The target was the bacterial thiamine biosynthesis protein ThiS.

Target sequence: MKVRVLKLGHAAKEVEVGAGTTVEEALQASGIEQDGYSVTVNGVGANLSASTREGDVIALVPKVEGGN

Starting minibinder: DPTEKFLEIINKVYRKMRRRVRRRAKRRGLSKAQAERILQALVRTLTRIAARNPDKTEAEIEEELNEALDEEIERLQ

This is the structural model for those sequences.
């Protein structure tokens, strides 16, 4: 299944993952580093252990006063 | 890859809007917390668009974000 990883302002990648893949595993597959960014799935804050679904958008978004 | 191209548009628009928020915050004397609240509202809108509306054009995305920006500015007044 395909999952999308978006690091706002920095990177975007679509990755192919298996059923039951977690948010953390999808991030690792993308090679995009979290760098203290907050994690959302489809616009909603999410746990790294959450399961992903076909076409999910995992977005890394800046934390308060964290970065540029 | 059309999906990656759409997400790169999302990033392009985000970078533009981040710069605009920072400029307006300086002009209006907004606190860092106020500027961050505005930016987080744009981030929520943009991630929702990325997840749900992959058929939007760059112009449509910018228009929606500009409306969200104006709404957040009005809330601070």
């Amino acid at each position: 299944m395909k999952v999308r990883v978006l690091k706002l302002g920095h990177a975007a990648k679509e990755v192919e993952v298996g059923a039951g893949t977690t948010v953390e595993e999808a991030l690792q597959a993308s090679g995009i580093e979290q760098d203290g960014y907050s994690v959302t799935v489809n616009g909603v804050g999410a746990n790294l252990s959450a399961s992903t679904r076909e076409g999910d958008v995992i977005a890394l978004v800046p934390k308060v006063e964290g970065g540029n | 890859d059309p999906t990656e191209k759409f997400l790169e548009i999302i990033n392009k628009v985000y970078r533009k809007m981040r710069r605009r928020v920072r400029r307006r915050a300086k002009r209006r004397g907004l606190s860092k917390a106020q500027a961050e609240r505005i930016l987080q509202a744009l981030v929520r809108t943009l991630t929702r668009i990325a997840a749900r509306n992959p058929d939007k054009t760059e112009a449509e995305i910018e228009e929606e974000l500009n409306e969200a920006l104006d709404e957040e500015i009005e809330r601070l007044q």

All structures and binding outcomes here were computed predictions, and none was measured.

The first candidate put histidine in place of the binder's Asn11 (helix 1), with lysine in place of Gln40 and tyrosine in place of Val43 (helix 2). Asn11 had hydrogen-bonded to the target backbone at Gly9 and Ala11, Gln40 had grazed target Pro62, and Val43 had rested against target Leu8 and Val61. As modeled, the swaps appeared to impair binding severely, and the starting design remained the baseline. No reliable pose emerged, so crowding by the larger rings was only a possibility.

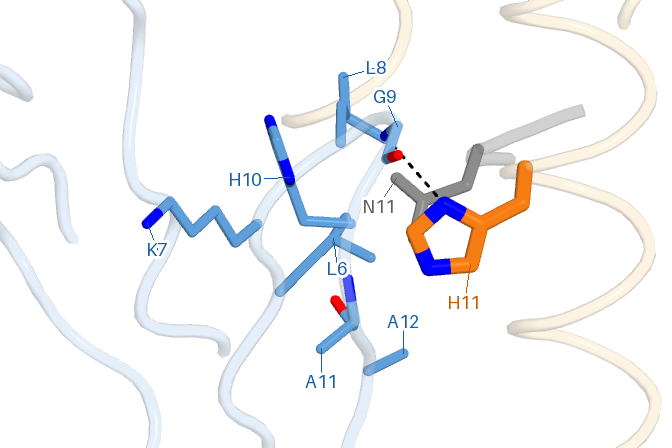
Histidine in place of Asn11 near target Leu8, Gly9 and Ala11, with the old side chain gray, the new one orange and target residues blue. These views use one predicted model apiece and draw its polar contacts as dashes; the discussion ignores those that don't recur across predictions.

Next came serine in place of Asp1, whose charge at the binder's N-terminus lay near the like charge of target Glu14, and alanine in place of the backbone-bonding Asn11. Following these swaps, the target was predicted to be bound worse than by the baseline. Neither new residue held a steady contact, and binder Glu4 and Arg15 also lost interactions. Removing the asparagine amide was the likely cost.

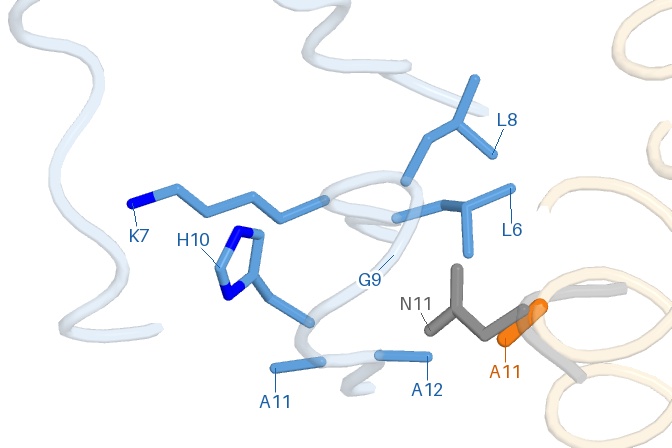
Alanine in place of Asn11, beside target Leu6 through Ala12.

Serine in place of Asp1, near target Glu14, returned with alanine in place of Thr45 (helix 2) and arginine in place of Glu67 (helix 3), both positions without steady target contact. This candidate seemed, in the model, to bind more strongly, and became the baseline. Ser1 only brushed Glu14, and the other two stayed off the interface. Relief of charge repulsion was plausible, though no swap was isolated.

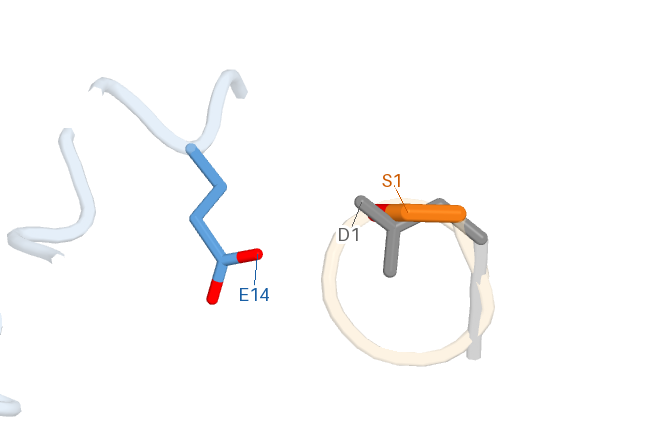
Serine in place of Asp1, beside target Glu14.

The next candidate had aspartate in place of Asn11, glutamate in place of Arg15 (helix 1) and aspartate in place of Glu36 (helix 2). Asn11 and Arg15 had both bonded to the backbone of target Gly9, while Glu36 had grazed target Val64. Predicted binding: far down against the baseline. Asp11 kept the Gly9 bond but lost the one to target Ala11, Glu15 only skimmed Gly9, and Asp36 settled against Val64. Carboxylates normally cannot donate hydrogen bonds, which probably made them poor partners for this backbone.

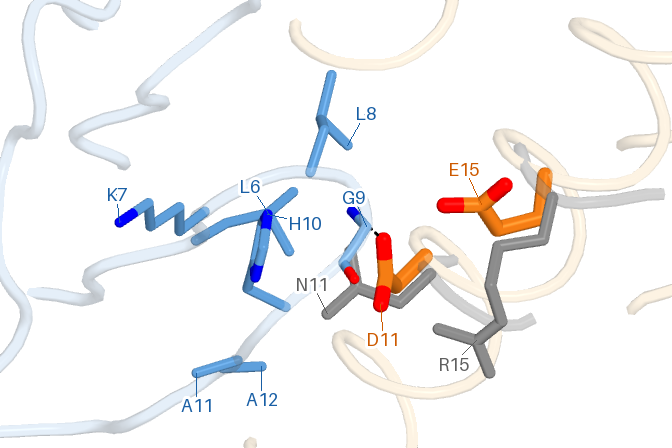
Aspartate in place of Asn11 and glutamate in place of Arg15, near target Gly9 and Ala11.

Alanine in place of the backbone-bonding Asn11 was then paired with valine in place of Ala51, a helix 2 residue lying against target Asn42 and Val57. Computed affinity turned out much lower. Val51 kept those partners, but binder Ala11 only skimmed the target around Gly9, again suggesting that the amide mattered.

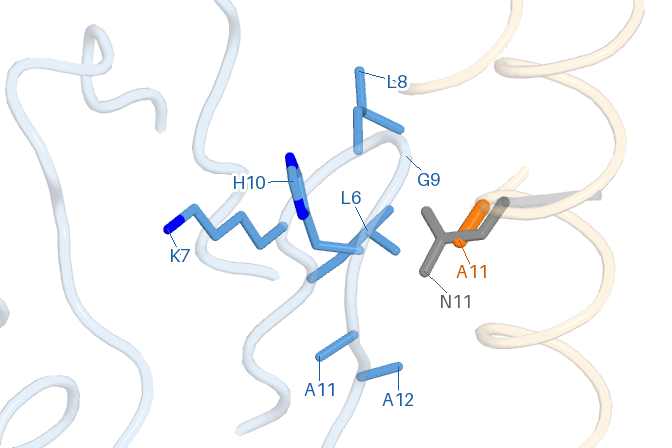
Alanine in place of Asn11, near target Lys7, Gly9 and His10.

Another candidate carried lysine in place of Thr3 and aspartate in place of Leu7 (both helix 1), plus leucine in place of Val43. On the target, Thr3 had touched Arg4 and bonded to Glu14, Leu7 had covered Arg4 and Ala12, and Val43 had met Leu8 and Val61. In the model, this appeared to weaken binding greatly. Asp7 formed a salt bridge with Arg4 and Leu43 kept its partners, but Lys3 only brushed Glu14 and binder Glu4 lost its hold. The salt bridge apparently could not repay the disruption along helix 1.

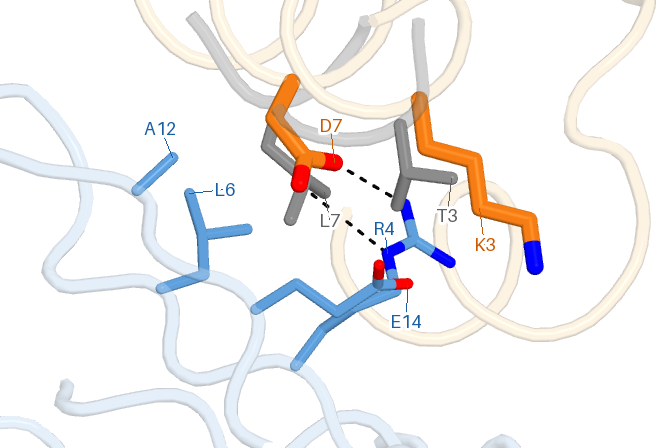
Aspartate in place of Leu7 and lysine in place of Thr3, near target Arg4, Ala12 and Glu14.

Helix 1 then took aspartate in place of Glu4, isoleucine in place of Leu7 and phenylalanine in place of Arg15. Glu4 had lain along target Lys13 and bonded to the backbone of target Glu14; Leu7 had met target Arg4 and Ala12, and Arg15 target Gly9. The target was then expected to be bound far worse than by the baseline. The complex could not be placed reliably, leaving no contacts to explain why.

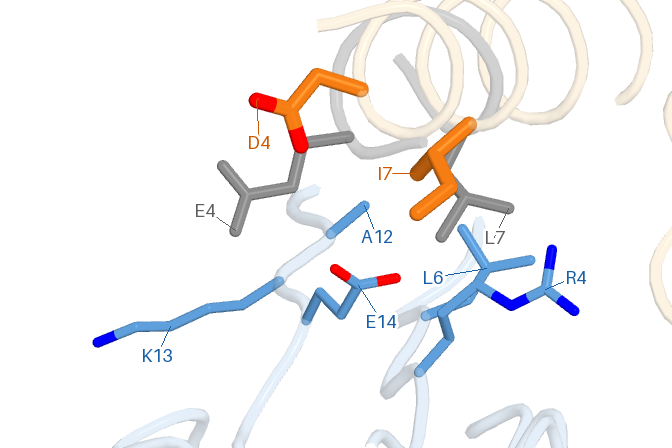
Isoleucine in place of Leu7 and aspartate in place of Glu4, near target Arg4, Ala12 and Glu14.

Helix 2 received isoleucine in place of Glu36, which had grazed target Val64, and arginine in place of Ala50, which had grazed target Leu6 and Val57. This candidate seemed to bind much less strongly in the prediction. Its pose was uncertain, though arginine may have been too large for position 50.

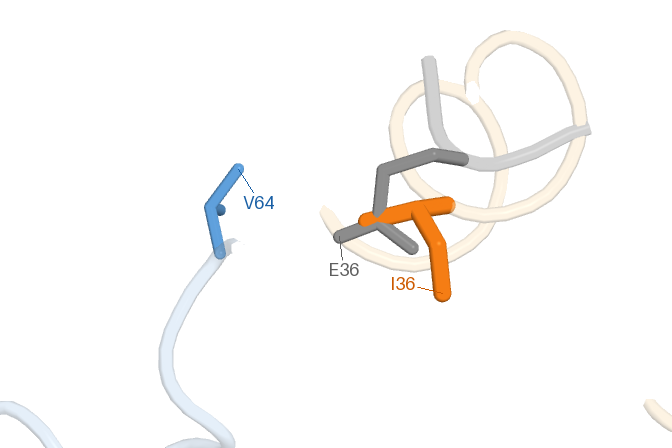
Isoleucine in place of Glu36 near target Val64, with the candidate laid onto the earlier design's pose.

Glutamine in place of Leu7, the partner of target Arg4 and Ala12, came with proline in place of Leu46, which had no lasting target contact. Modeled binding: sharply down against the baseline. No dependable pose resulted. Proline may have distorted helix 2, and glutamine may have suited a nonpolar contact poorly.

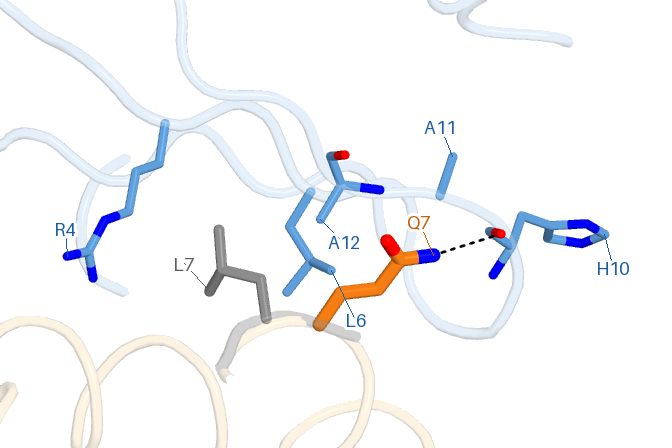
Glutamine in place of Leu7, near target Arg4, Leu6 and Ala12.

The next swaps were alanine in place of Thr3, asparagine in place of Glu36 and valine in place of Ala51. On the target, Thr3 had engaged Arg4 and Glu14, Glu36 had brushed Val64, and Ala51 had met Asn42 and Val57. Predicted affinity turned out higher, and all three entered the baseline. Ala3 stayed on Arg4, binder Ser1 took over the Glu14 hydrogen bond, and Asn36 skimmed target Glu65 and Gly66. Val51 perhaps filled its site better, though the credit could not be divided.

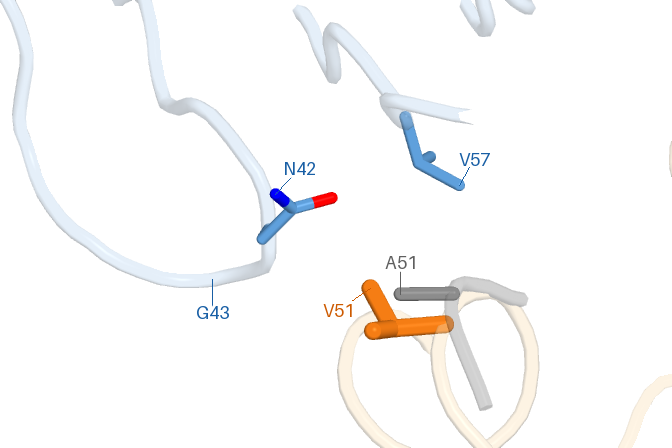
Valine in place of Ala51, near target Asn42, Gly43 and Val57.

Lysine in place of Arg15 was combined with methionine in place of Lys32 and tyrosine in place of Leu39, both on helix 2. Arg15 had bonded to target Gly9, Lys32 had grazed target Gly67 and Asn68, and Leu39 had lacked a steady partner. The modeled swaps appeared to impair binding. Met32 and Tyr39 lay against the target's C-terminal tail, but Lys15 lost the Gly9 bond, which may have been worth more.

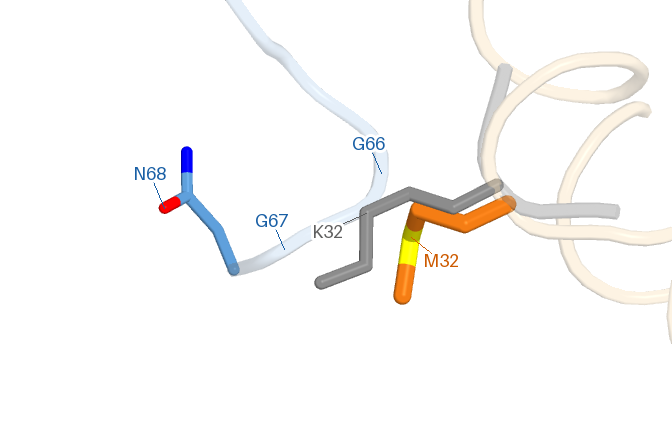
Methionine in place of Lys32, near target Gly66, Gly67 and Asn68.

Then came glutamine in place of Arg15, arginine in place of Lys32 and isoleucine in place of Val51, at positions facing the target's Gly9, its tail, and its Asn42 and Val57, respectively. Afterward, the target was predicted to be bound worse than by the baseline. Gln15 and Ile51 preserved their contacts, and Arg32 lost only a faint one, so the contacts explained little.

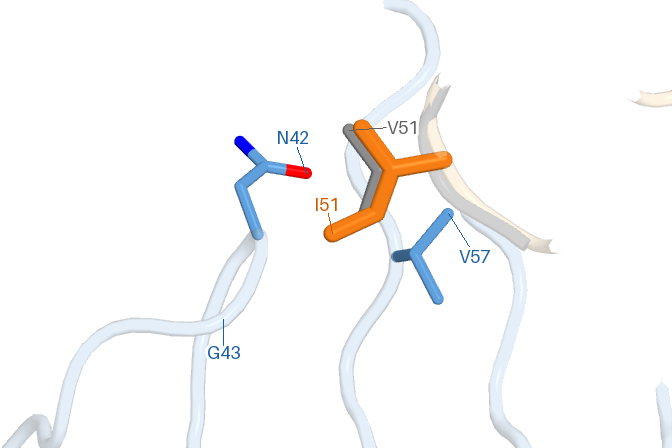
Isoleucine in place of Val51, near target Asn42 and Val57.

A further candidate had methionine in place of Arg15, serine in place of Ala50 and asparagine in place of Val51. On the target, Arg15 had bonded to Gly9, Ala50 had brushed Arg4, Leu6 and Val57, and Val51 had covered Asn42 and Val57. By computation, it seemed to bind far less strongly. Met15 could not keep the hydrogen bond, and Asn51 lost Val57, whose nonpolar surface probably suited an amide poorly.

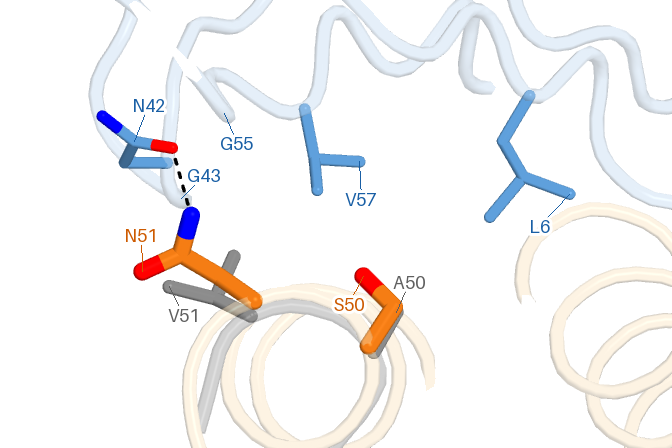
Asparagine in place of Val51 and serine in place of Ala50, near target Leu6, Asn42 and Val57.

Helix 1 next carried leucine in place of Glu4, valine in place of Leu7 and arginine in place of Glu8. On the target, Glu4 had held Lys13 and Glu14, Leu7 had spanned Arg4, Leu6 and Ala12, and Glu8 had grazed Ala12. Predicted binding: far down against the baseline. Leu4 and Val7 reached only Ala12, and Arg8 held nothing steadily. Losing glutamate's backbone bond and leucine's reach probably both hurt.

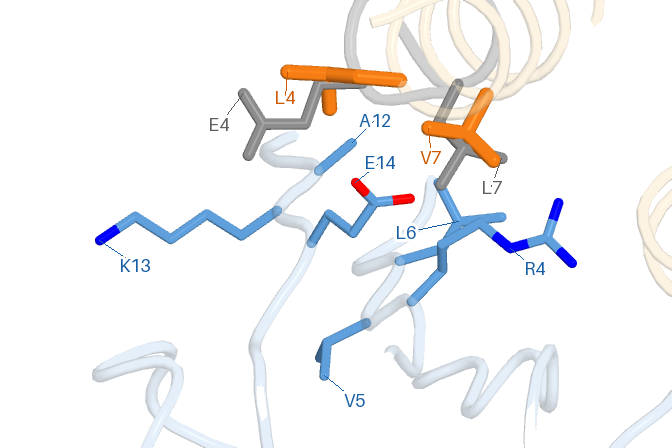
Valine in place of Leu7 and leucine in place of Glu4, near target Arg4, Leu6, Ala12 and Glu14.

On helix 2, threonine went in place of Val43, which had met target Leu8 and Val61, and valine in place of Thr47, which had only skimmed target Thr40, Gly43, Ala59 and Val61. Computed affinity turned out higher, making this the baseline. Thr43 kept Val61, and Val47 sat against Ala59. Binder Asn11 gained a bond to the backbone of target Lys7, and binder Asn36 reached target Val64. A nonpolar side chain at 47 may have seated the helix better, though the swaps were not tested apart.

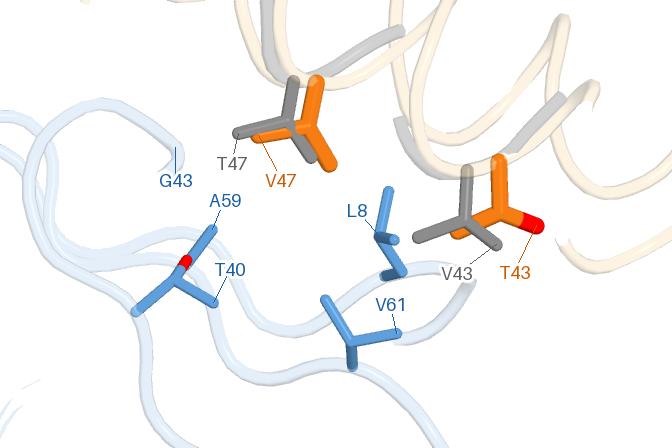
Valine in place of Thr47 and threonine in place of Val43, near target Leu8, Ala59 and Val61.

Aspartate in place of Ser1, tyrosine in place of Glu4 and arginine in place of Glu8 followed. Ser1 and Glu4 had both bonded to target Glu14, and Glu8 had brushed target Ala12. As modeled, the swaps appeared to impair binding greatly. Asp1 put negative charge back beside Glu14, Tyr4 met only Ala12, and Arg8 found no steady partner. Trading hydrogen bonds for repulsion was the likely cause.

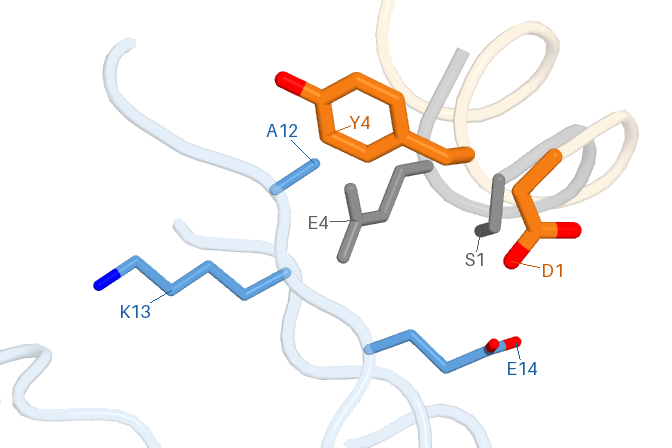
Tyrosine in place of Glu4 and aspartate in place of Ser1, near target Ala12, Lys13 and Glu14.

Helix 2 then took tyrosine in place of Gln40, tyrosine in place of Thr43 and leucine in place of Val47, whose target partners had been Val64, Val61 and Ala59, respectively. With these swaps, the target was expected to be bound far worse than by the baseline. Those contacts survived, and Tyr43 added target Leu8, but binder Ile10 lost target Leu6. The contacts offered little explanation, though extra bulk may have shifted helix 1.

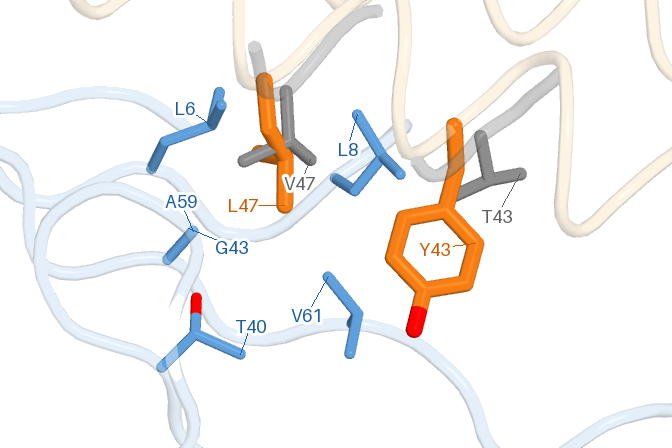
Leucine in place of Val47 and tyrosine in place of Thr43, near target Leu8, Ala59 and Val61.

Methionine in place of Glu4, the partner of target Lys13 and Glu14, was paired with isoleucine in place of Val51, the partner of target Asn42 and Val57. In the prediction, this candidate seemed to bind much less strongly. Both residues kept those neighbors, but the hydrogen bonds from binder positions 1 and 4 to Glu14 vanished, and binder Ala3 and Ile10 lost their contacts. Packing alone apparently could not replace glutamate's polar grip, although isoleucine may also have contributed.

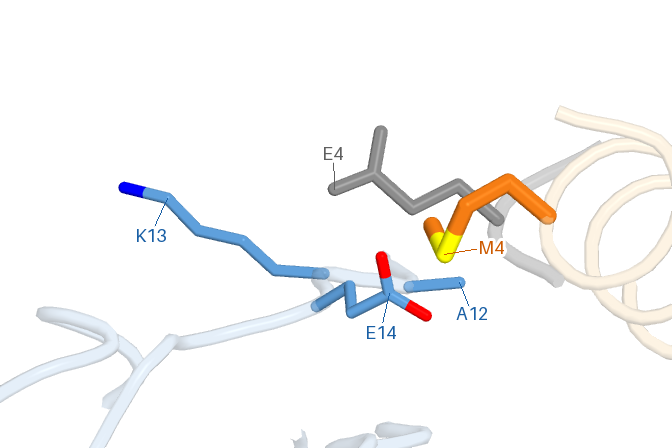
Methionine in place of Glu4, near target Ala12, Lys13 and Glu14.

Alanine in place of Asn11 was joined by methionine in place of Gln40 and alanine in place of Val51. On the target, Asn11 had bonded to the backbone of Lys7, Gly9 and Ala11, Gln40 had met Val64, and Val51 had covered Asn42 and Val57. Predicted affinity turned out lower. Binder Ala11 bonded only to Gly9, through its own backbone, Met40 skimmed target Val61 and Pro62, and Ala51 lost Val57. Both alanines probably gave up useful interactions.

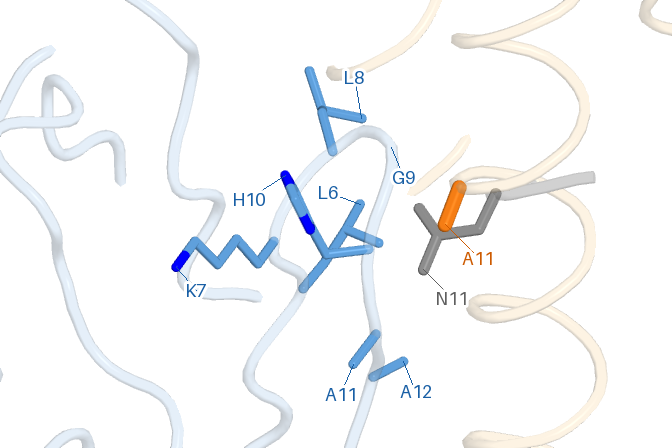
Alanine in place of Asn11, near target Lys7, Gly9 and Ala11.

The best design overall carried Ser1, Ala3, Asn36, Thr43, Ala45, Val47, Val51 and Arg67. It was predicted to bind far better than the start, with a confidently modeled interface.

Final sequence: SPAEKFLEIINKVYRKMRRRVRRRAKRRGLSKAQANRILQALTRALVRIAVRNPDKTEAEIEEELNRALDEEIERLQ

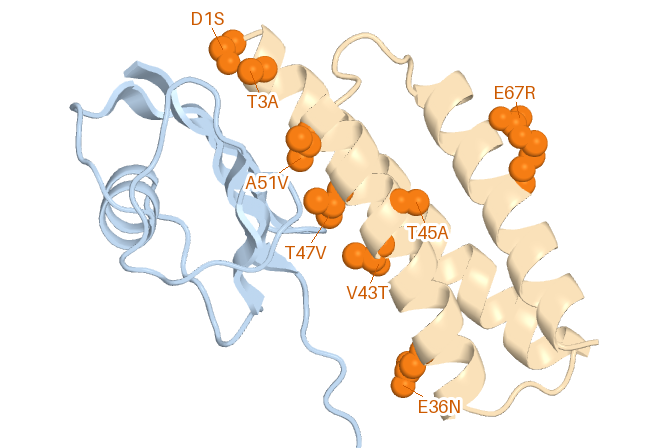
The whole final complex, with the target pale blue, the binder pale orange and side chains that differ from the start as orange spheres.

The predictions favored a binder whose helix 1 hydrogen-bonded to the target's exposed backbone, through Glu4 at target Glu14, Asn11 at target Lys7, Gly9 and Ala11, and Arg15 at target Gly9. Binder Leu7, Ile10 and Tyr14 supplied packing around target Leu6 and Leu8. Every candidate that changed binder position 4, 7, 11 or 15 fared worse, though always alongside other swaps. On helix 2, compact branched side chains were favored, with Thr43 on target Val61, Val47 on target Ala59 and Val51 on target Asn42 and Val57, while binder Asn36 and Gln40 met target Val64. A small neutral hydrogen-bond donor suited binder position 1.

The predictions argued against a negative charge at position 1, loss of the backbone-bonding side chains, and shorter or polar residues at 7. More tentatively, they disfavored aromatic bulk at 43, proline within helix 2, arginine at 50 and a polar residue at 51.